# Designing a minibinder against a Halomonas transglycosylase

The target is a transglycosylase SLT domain-containing protein from Halomonas.

Target sequence: MIALPDCAIEIADYYQVPIEIVAAVRQQESGSRGQSVGRIGPNKNGTYDLGAMQVNTWWLDPQTNRNHLQQWGITERELLENECTNIAVGTWILYDNITRYGEWEAALAAYNAGSPDSPVGQQYANEVLSILGDQYQ

Starting binder: MELTKEEKIKRLKGIKEIIVKIIKILEEMIEELKENGKEDSEIGKILKELLDEFFLIFLFVYVNINKLEKELS

Backbone model:
Amino acid sequence: MIALPDCAIEIADYYQVPIEIVAAVRQQESGSRGQSVGRIGPNKNGTYDLGAMQVNTWWLDPQTNRNHLQQWGITERELLENECTNIAVGTWILYDNITRYGEWEAALAAYNAGSPDSPVGQQYANEVLSILGDQYQ
Amino acid sequence: MELTKEEKIKRLKGIKEIIVKIIKILEEMIEELKENGKEDSEIGKILKELLDEFFLIFLFVYVNINKLEKELS
Repeated sequence: MIALPDCAIEIADYYQVPIEIVAAVRQQESGSRGQSVGRIGPNKNGTYDLGAMQVNTWWLDPQTNRNHLQQWGITERELLENECTNIAVGTWILYDNITRYGEWEAALAAYNAGSPDSPVGQQYANEVLSILGDQYQ
Repeated sequence: MELTKEEKIKRLKGIKEIIVKIIKILEEMIEELKENGKEDSEIGKILKELLDEFFLIFLFVYVNINKLEKELS
């Protein structure tokens, strides 16, 4: 339902992530009614979710993530103010998850909860995949 | 002789296109290995590691292009 910018099509192709998965995550994180998606939080662990794909600040935090994306110039400001940057990072996280876990249910659960084994993340994955089912009905 | 933001953007976009070509080559080589059941071979692991690194380099270049473009408009 929420349209992706043209950059998302190219990004998904580069990462070999299905564009419909990217669209479903974008829809889930923004809500079905086009809710504003800024800096949302704090989560229970003190992190925030940022922008169109709700990228978690853990990916930016040098204190808890040795491979933090800030070392590559990816900041909260860029994730909040540049939709194409946000989608690129979110899509890269989806790519990293699908290559680790092999199945989209697990990859999507990990996207939300950091682990494929969380009941909260599994519910999120079911909700995202439900969006795909609705589109084909 | 100073590079303008427009010239920097043009050069960074050129670098991005080269990175995308490298990514596509790596993806093709990995797919060929998959078709032959060799994706977990020594060369397959090297190619996957290279691909991961080039995706991060792509993100770095892409973010800076986006920053500079936003500053122009």

All structures here were modeled rather than measured, so every effect on binding should be read as a prediction.

1. Changing I to V at position 23, in the binder's first helix, gave a mutant that came out ahead in the prediction. I23 had only grazed target Y14, whereas the shorter valine settled against the ring, suggesting a better fit. Binder K16 gained a salt bridge to target E10, while binder K24 lost one to target D13. This became the running best.

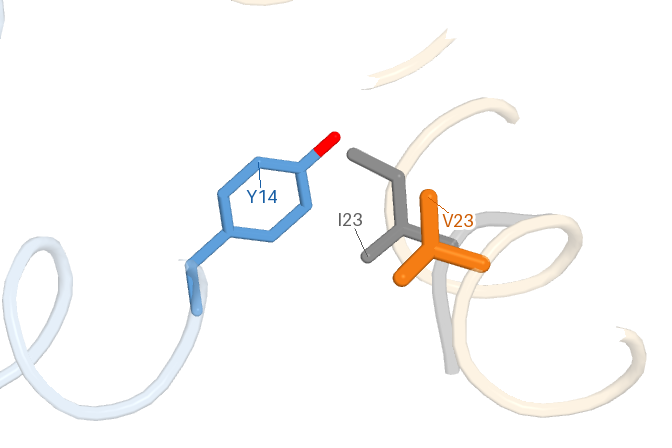
The change from I to V at position 23 beside target Y14, with the old side chain gray, the new one orange and target residues blue. Here and below, any dashes link polar atoms that lie close in one sampled model; the text goes by what most predictions agree on, which may be fewer bonds.

2. With L to Y at position 56, in the second helix, the mutant came out behind in the prediction. The leucine had rested on target W92, and the tyrosine reached W72 as well. However, binder L59 lost touch with target I74, so the larger ring may have disturbed neighboring packing.

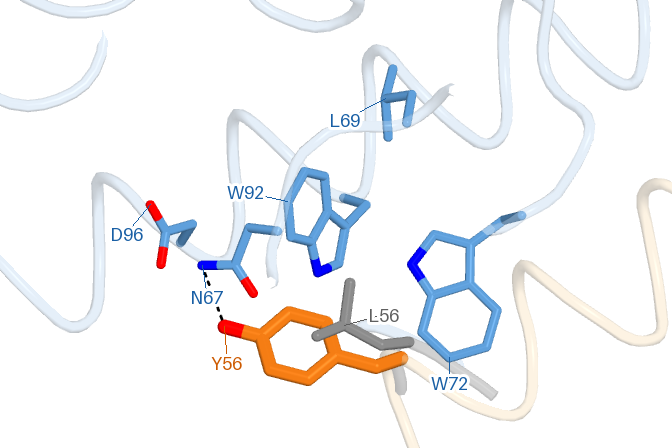
L to Y at position 56, with target N67, L69, W72 and W92.

3. Three second-helix changes, F to D at position 55, Y to F at 62 and V to I at 63, left the prediction about level. D55 traded some aromatic packing for hydrogen bonds to target Y14 and Y95. F62 shifted from target C84 toward C7 and E10, and I63 kept target I74 and T85 but lost E78. Gains and losses may have canceled, and the running best stayed.

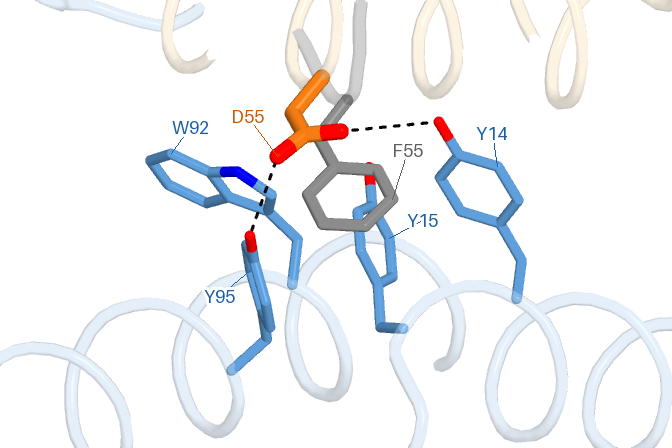
F to D at position 55, with target Y14, Y15, W92 and Y95.

4. Pairing L to Y at position 56 with V to I at 63 put the mutant behind in the prediction. Y56 again spanned target W72 and W92, binder L59 again lost target I74, and I63 gave up target E78. The isoleucine did not rescue the tyrosine in this setting.

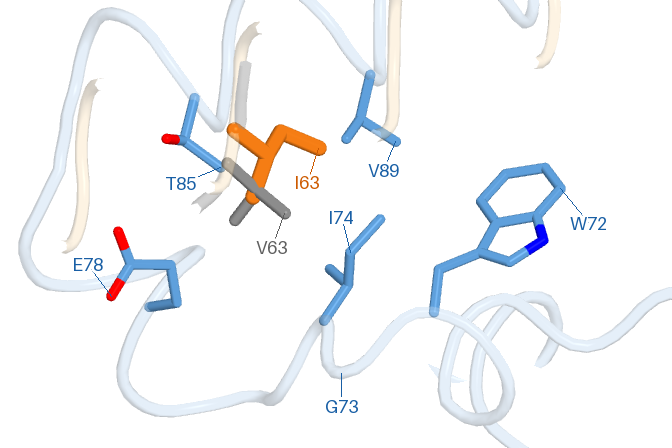
V to I at position 63, with target I74, E78, T85 and V89.

5. The next mutant carried D to L at position 52, L to S at 56 and L to Y at 59, and it came out far behind. The modeled pose was too uncertain to read new contacts. Previously, D52 had hydrogen-bonded to target Y95, L56 had lain on target W92, and L59 had sat among target Y15, I74, A88, V89 and W92. Altering all three plausibly undermined the center of the interface.

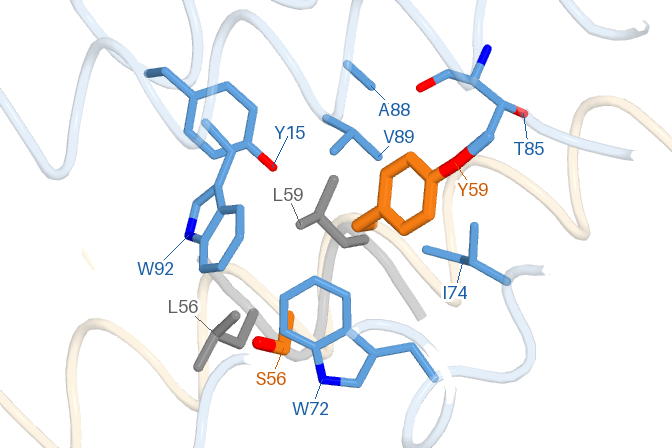
L to Y at position 59 and L to S at 56, with target Y15, W72, A88, V89 and W92.

6. K to R at position 16 in the first helix, L to F at 56 and Y to V at 62 together fell far behind in the prediction. R16 preserved the salt bridge to target E10, and F56 added target L69 to its contact with W92. Y62 had covered target I11, C84 and A88, but valine only brushed A88. That uncovered hydrophobic patch was the likeliest cost, though it was not tested separately.

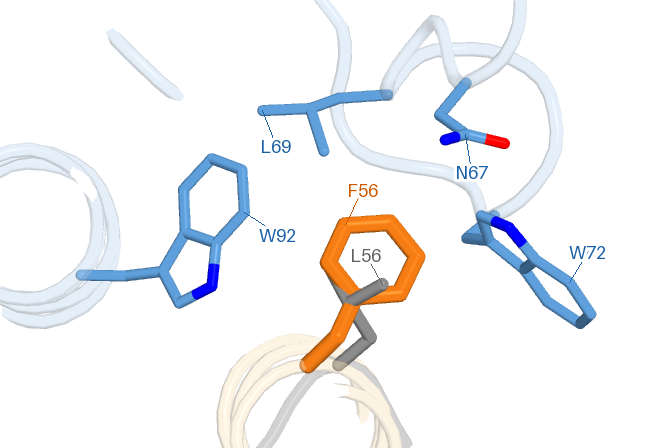
L to F at position 56, with target N67, L69, W72 and W92.

7. Combining K to E at position 38, in a binder loop, with L to Y at 56 left the mutant behind. Neither residue at 38 engaged the target consistently. Y56 lay against target W72 and W92 and hydrogen-bonded to N67, so the contacts did not explain the predicted setback.

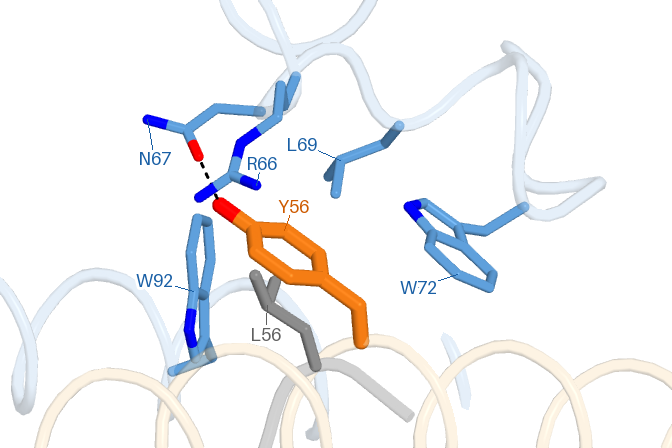
L to Y at position 56, with target R66, N67, W72 and W92.

8. On its own, Y to F at position 62 came out behind in the prediction. Without its hydroxyl, the ring kept target I11 and A88 but left C84 for C7 and E10. Binder V23 also lost its packing with target Y14, and binder E27 its hydrogen bond to target Q16. The tyrosine may have helped seat the whole binder.

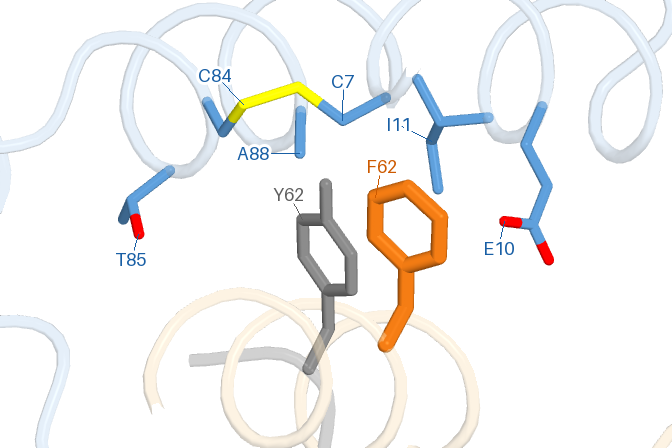
Y to F at position 62, with target C7, E10, I11, C84 and A88.

9. A mutant with V to T at position 23, F to I at 60 and V to I at 63 came out ahead. Threonine, shaped like valine but bearing a hydroxyl, kept the packing against target Y14 and added a hydrogen bond to it. In the second helix, I60 took over the contact with target W72, I63 held target I74 and T85, and N64 gained a hydrogen bond to the target backbone at W72. The new polar contacts may have helped, but no single change could be credited. All three entered the running best.

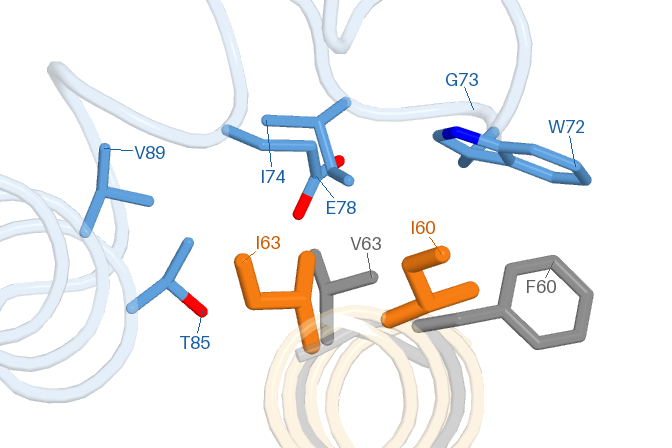
V to I at position 63 and F to I at 60, with target W72, I74, E78 and T85.

10. L to W at position 59, with I back to F at 60, landed far behind in the prediction. F60 still met target W72, and W59 kept target A88, V89 and W92 while spreading to W72 and I74. Yet binder L56 lost target W92, and the hydrogen bonds from binder D52 to target Y95 and from the binder's F55 backbone to target Y15 disappeared. The bulky indole probably displaced its neighbors.

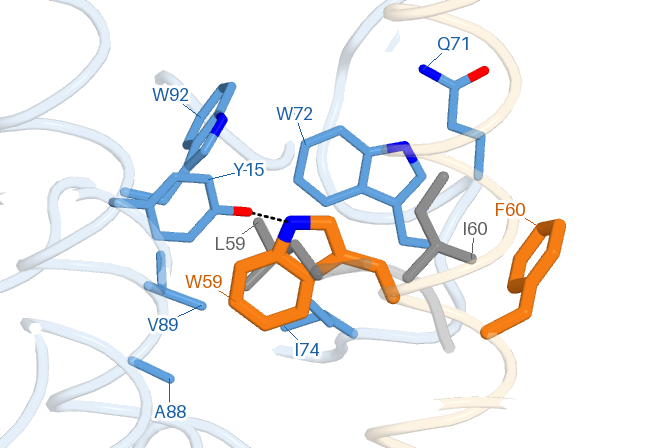
L to W at position 59 and I to F at 60, with target Y15, W72, A88, V89 and W92.

11. The prediction put L to E at position 56 plus N to D at 66, both in the second helix, far behind. E56 set a charge against target W72 and W92, where leucine had offered a nonpolar surface. D66 lost the asparagine's hydrogen bond to target T85 and sat near the similarly negative target E78. Either acid could have been costly.

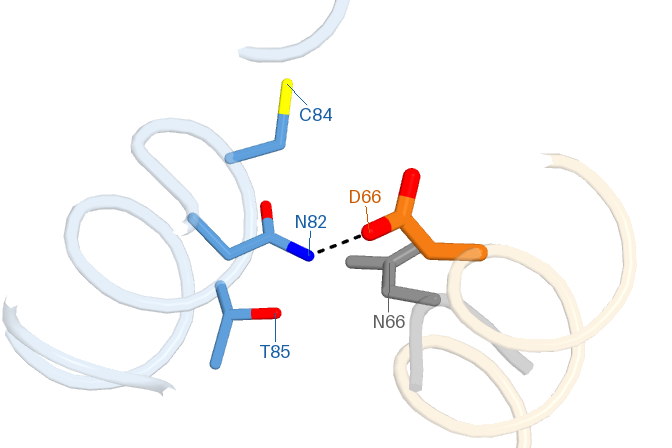
N to D at position 66, with target N82, C84 and T85.

12. L to Y at position 56 with N to R at 66 came out about even. Y56 kept target W92 and hydrogen-bonded to target W72 and the N67 backbone. R66 leaned on target C84 but gave up the hydrogen bond to T85, perhaps offsetting any gain. Neither change was kept.

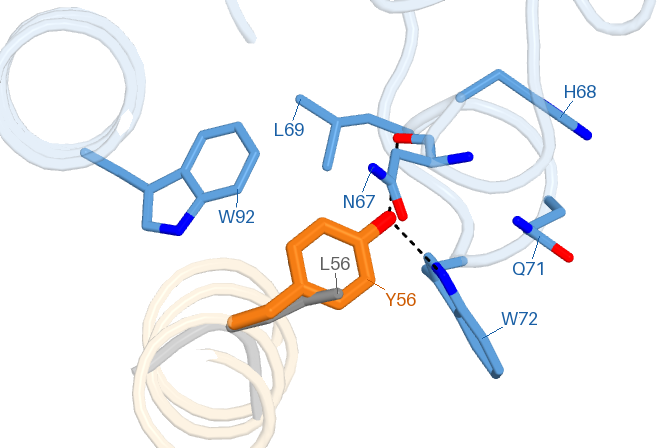
L to Y at position 56, with target N67, L69, W72 and W92.

13. With N to W at position 66 and K to E at 70, near the end of the second helix, the mutant came out behind. W66 exchanged the hydrogen bond to target T85 for packing against C7 and C84. E70 removed a like-charge pairing with target R77 and hydrogen-bonded to N82, but forfeited the lysine's salt bridge to target E81. The lost polar contacts may have outweighed the new ones.

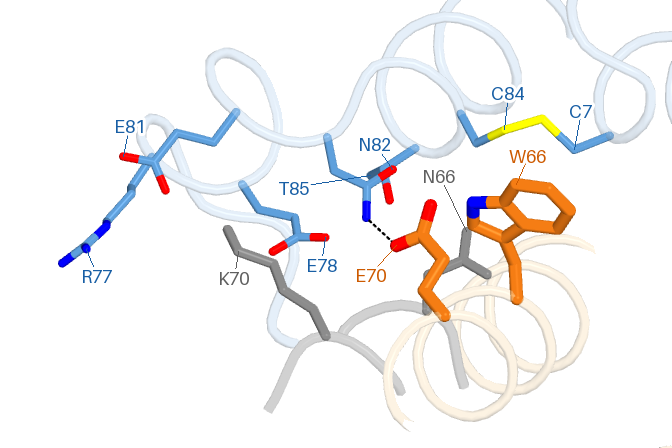
N to W at position 66 and K to E at 70, with target C7, R77, E81, N82, C84 and T85.

14. T to W at position 23, F to M at 58 and N to I at 64 came out far behind in the prediction. W23 still touched target Y14, but without the threonine's hydrogen bond. In the second helix, M58 kept target Y14 but lost Y15, and I64 could not replace the asparagine's bond to the target backbone at W72. Each change removed something, so the blame could not be assigned.

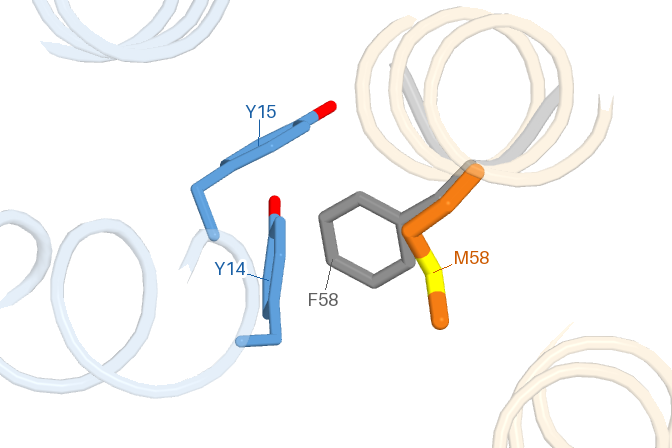
F to M at position 58, with target Y14 and Y15.

15. Made alone, F to D at position 55 finished behind the running best. The aspartate stayed among target Y14, Y15 and Y95 and hydrogen-bonded to Y14 and Y95, but binder D52 lost its own bond to Y95. These tyrosines seemed better served by a ring than by a carboxylate, which is costly to strip of water.

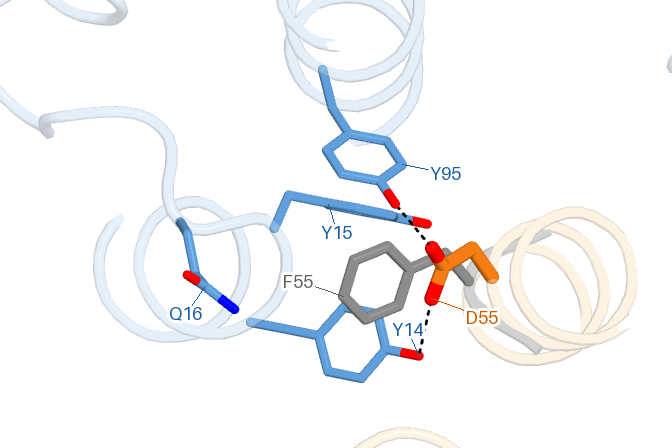
F to D at position 55, with target Y14, Y15 and Y95.

16. The mutant with K to Y at position 16, F to Y at 54 and N to S at 64 came out behind in the prediction. Y16 replaced the salt bridge to target E10 with a neutral hydrogen bond, and the shorter S64 no longer reached the target backbone at W72. Either could have mattered. Position 54, in the second helix, only skimmed target Y14 with either ring.

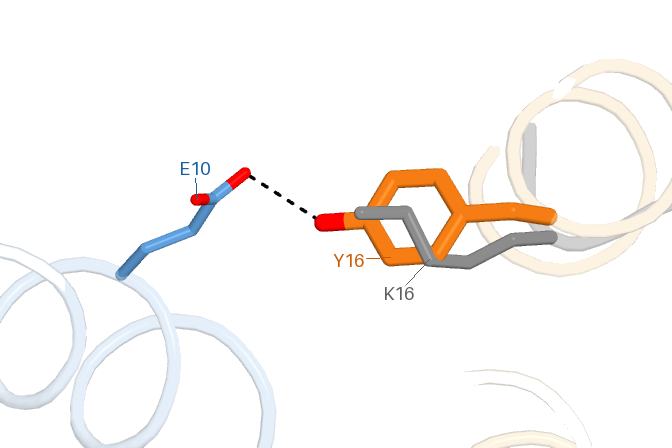
K to Y at position 16, with target E10.

17. A single change, L to F at position 59, put the mutant far behind. The ring kept target V89 and W92 and reached I11 and L69, but lost A88 and the backbone hydrogen bond to target Y15. Binder E27 and N66 also lost their bonds to target Q16 and T85. Together with the tyrosine and tryptophan mutants, this suggested a pocket sized for leucine and too tight for an aromatic ring.

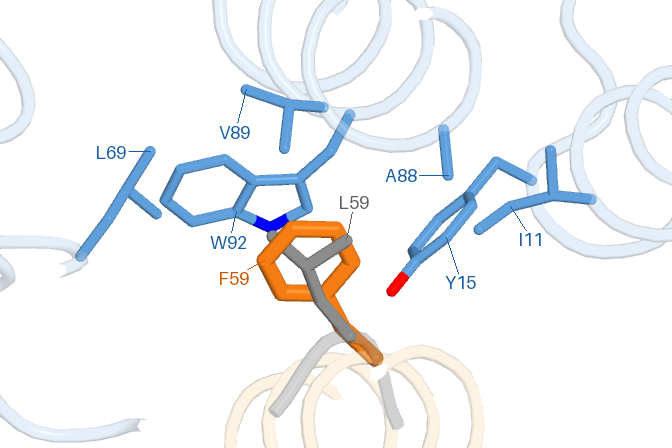
L to F at position 59, with target I11, Y15, L69, A88, V89 and W92.

18. L to K at position 51, in the second helix, with L to Y at 56 came out ahead in the prediction. L51 had hardly reached target Y95, whereas the long, polar lysine hydrogen-bonded to target Q16. Y56 nestled against target L69, W72 and W92 and hydrogen-bonded to W72 and the N67 backbone. Since Y56 had not brought a gain before, the benefit may have come from K51 or from the combination. Both entered the running best.

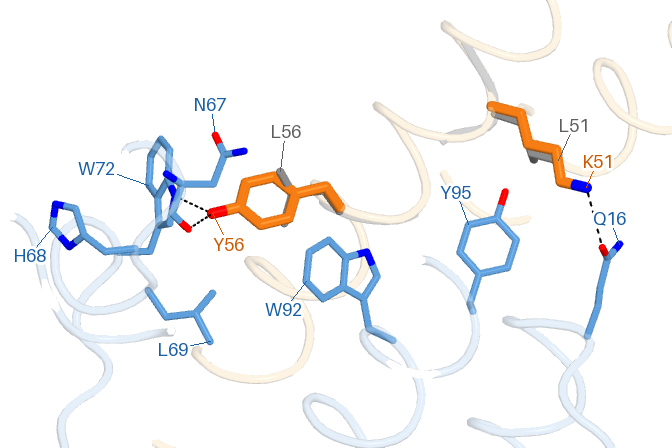
L to Y at position 56 and L to K at 51, with target Q16, N67, L69, W72, W92 and Y95.

19. F to D at position 55, Y to F at 56 and F to Y at 58 together came out behind. F56 kept the packing but lacked the hydroxyl that had bonded to target N67 and W72. Y58 gained a hydrogen bond to target E10. D55 bonded to target Y14 and Y95 but lost packing with Y15, and binder D52 again lost its bond to Y95. The aspartate and the missing hydroxyl were both plausible costs.

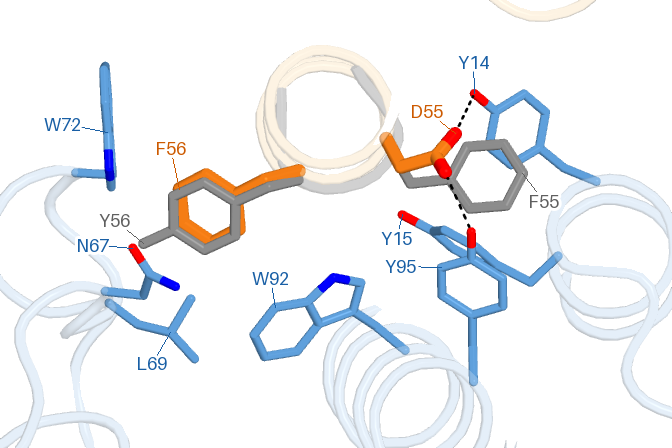
Y to F at position 56 and F to D at 55, with target Y14, Y15, N67, W72 and Y95.

The overall best was mutant 18, which came out far ahead of the starting binder in the prediction and had a confidently modeled interface. It differed from the start by I to T at position 23, L to K at 51, L to Y at 56, F to I at 60 and V to I at 63.

Final binder: MELTKEEKIKRLKGIKEIIVKITKILEEMIEELKENGKEDSEIGKILKELKDEFFYIFLIVYININKLEKELS

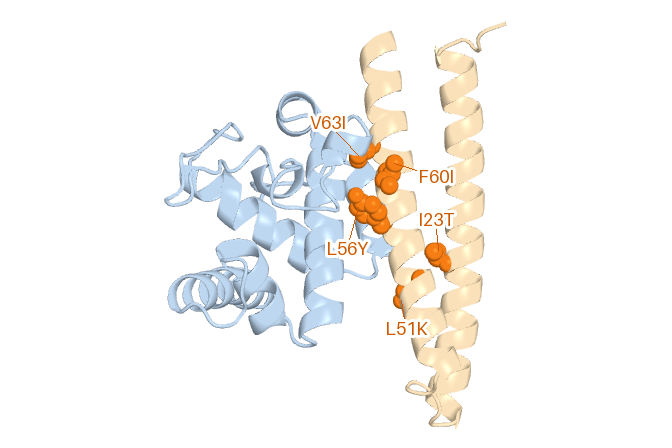
The final complex, with the target pale blue, the binder pale orange and the side chains that differ from the start as orange spheres.

For this target, the predictions favor a hydrophobic face on the binder's second helix, closely matched in size. They favor leucine at 59 against target A88, V89 and W92, phenylalanines at 55 and 58 against target Y14 and Y15, and tyrosine at 62 over target I11, C84 and A88. Isoleucines at 60 and 63 suit target W72 and I74, though neither was tested alone. Position 56 takes leucine or, depending on the rest of the design, a tyrosine that can hydrogen-bond to target N67 and W72.

Around that core, the predictions favor a small side chain at 23, valine or threonine, against target Y14. They also favor polar partners at the rim: binder K16 for target E10, E27 and K51 for target Q16, D52 for target Y95, N64 for the target backbone at W72, N66 for target T85 and K70 for target E81. Most of that evidence came from combined changes. The predictions argue against aromatic rings at 59, aspartate at 55 and loss of the tyrosine at 62, and less directly against acids at 56 or 66. Touching more of the target was not enough when it unseated the contacts already there.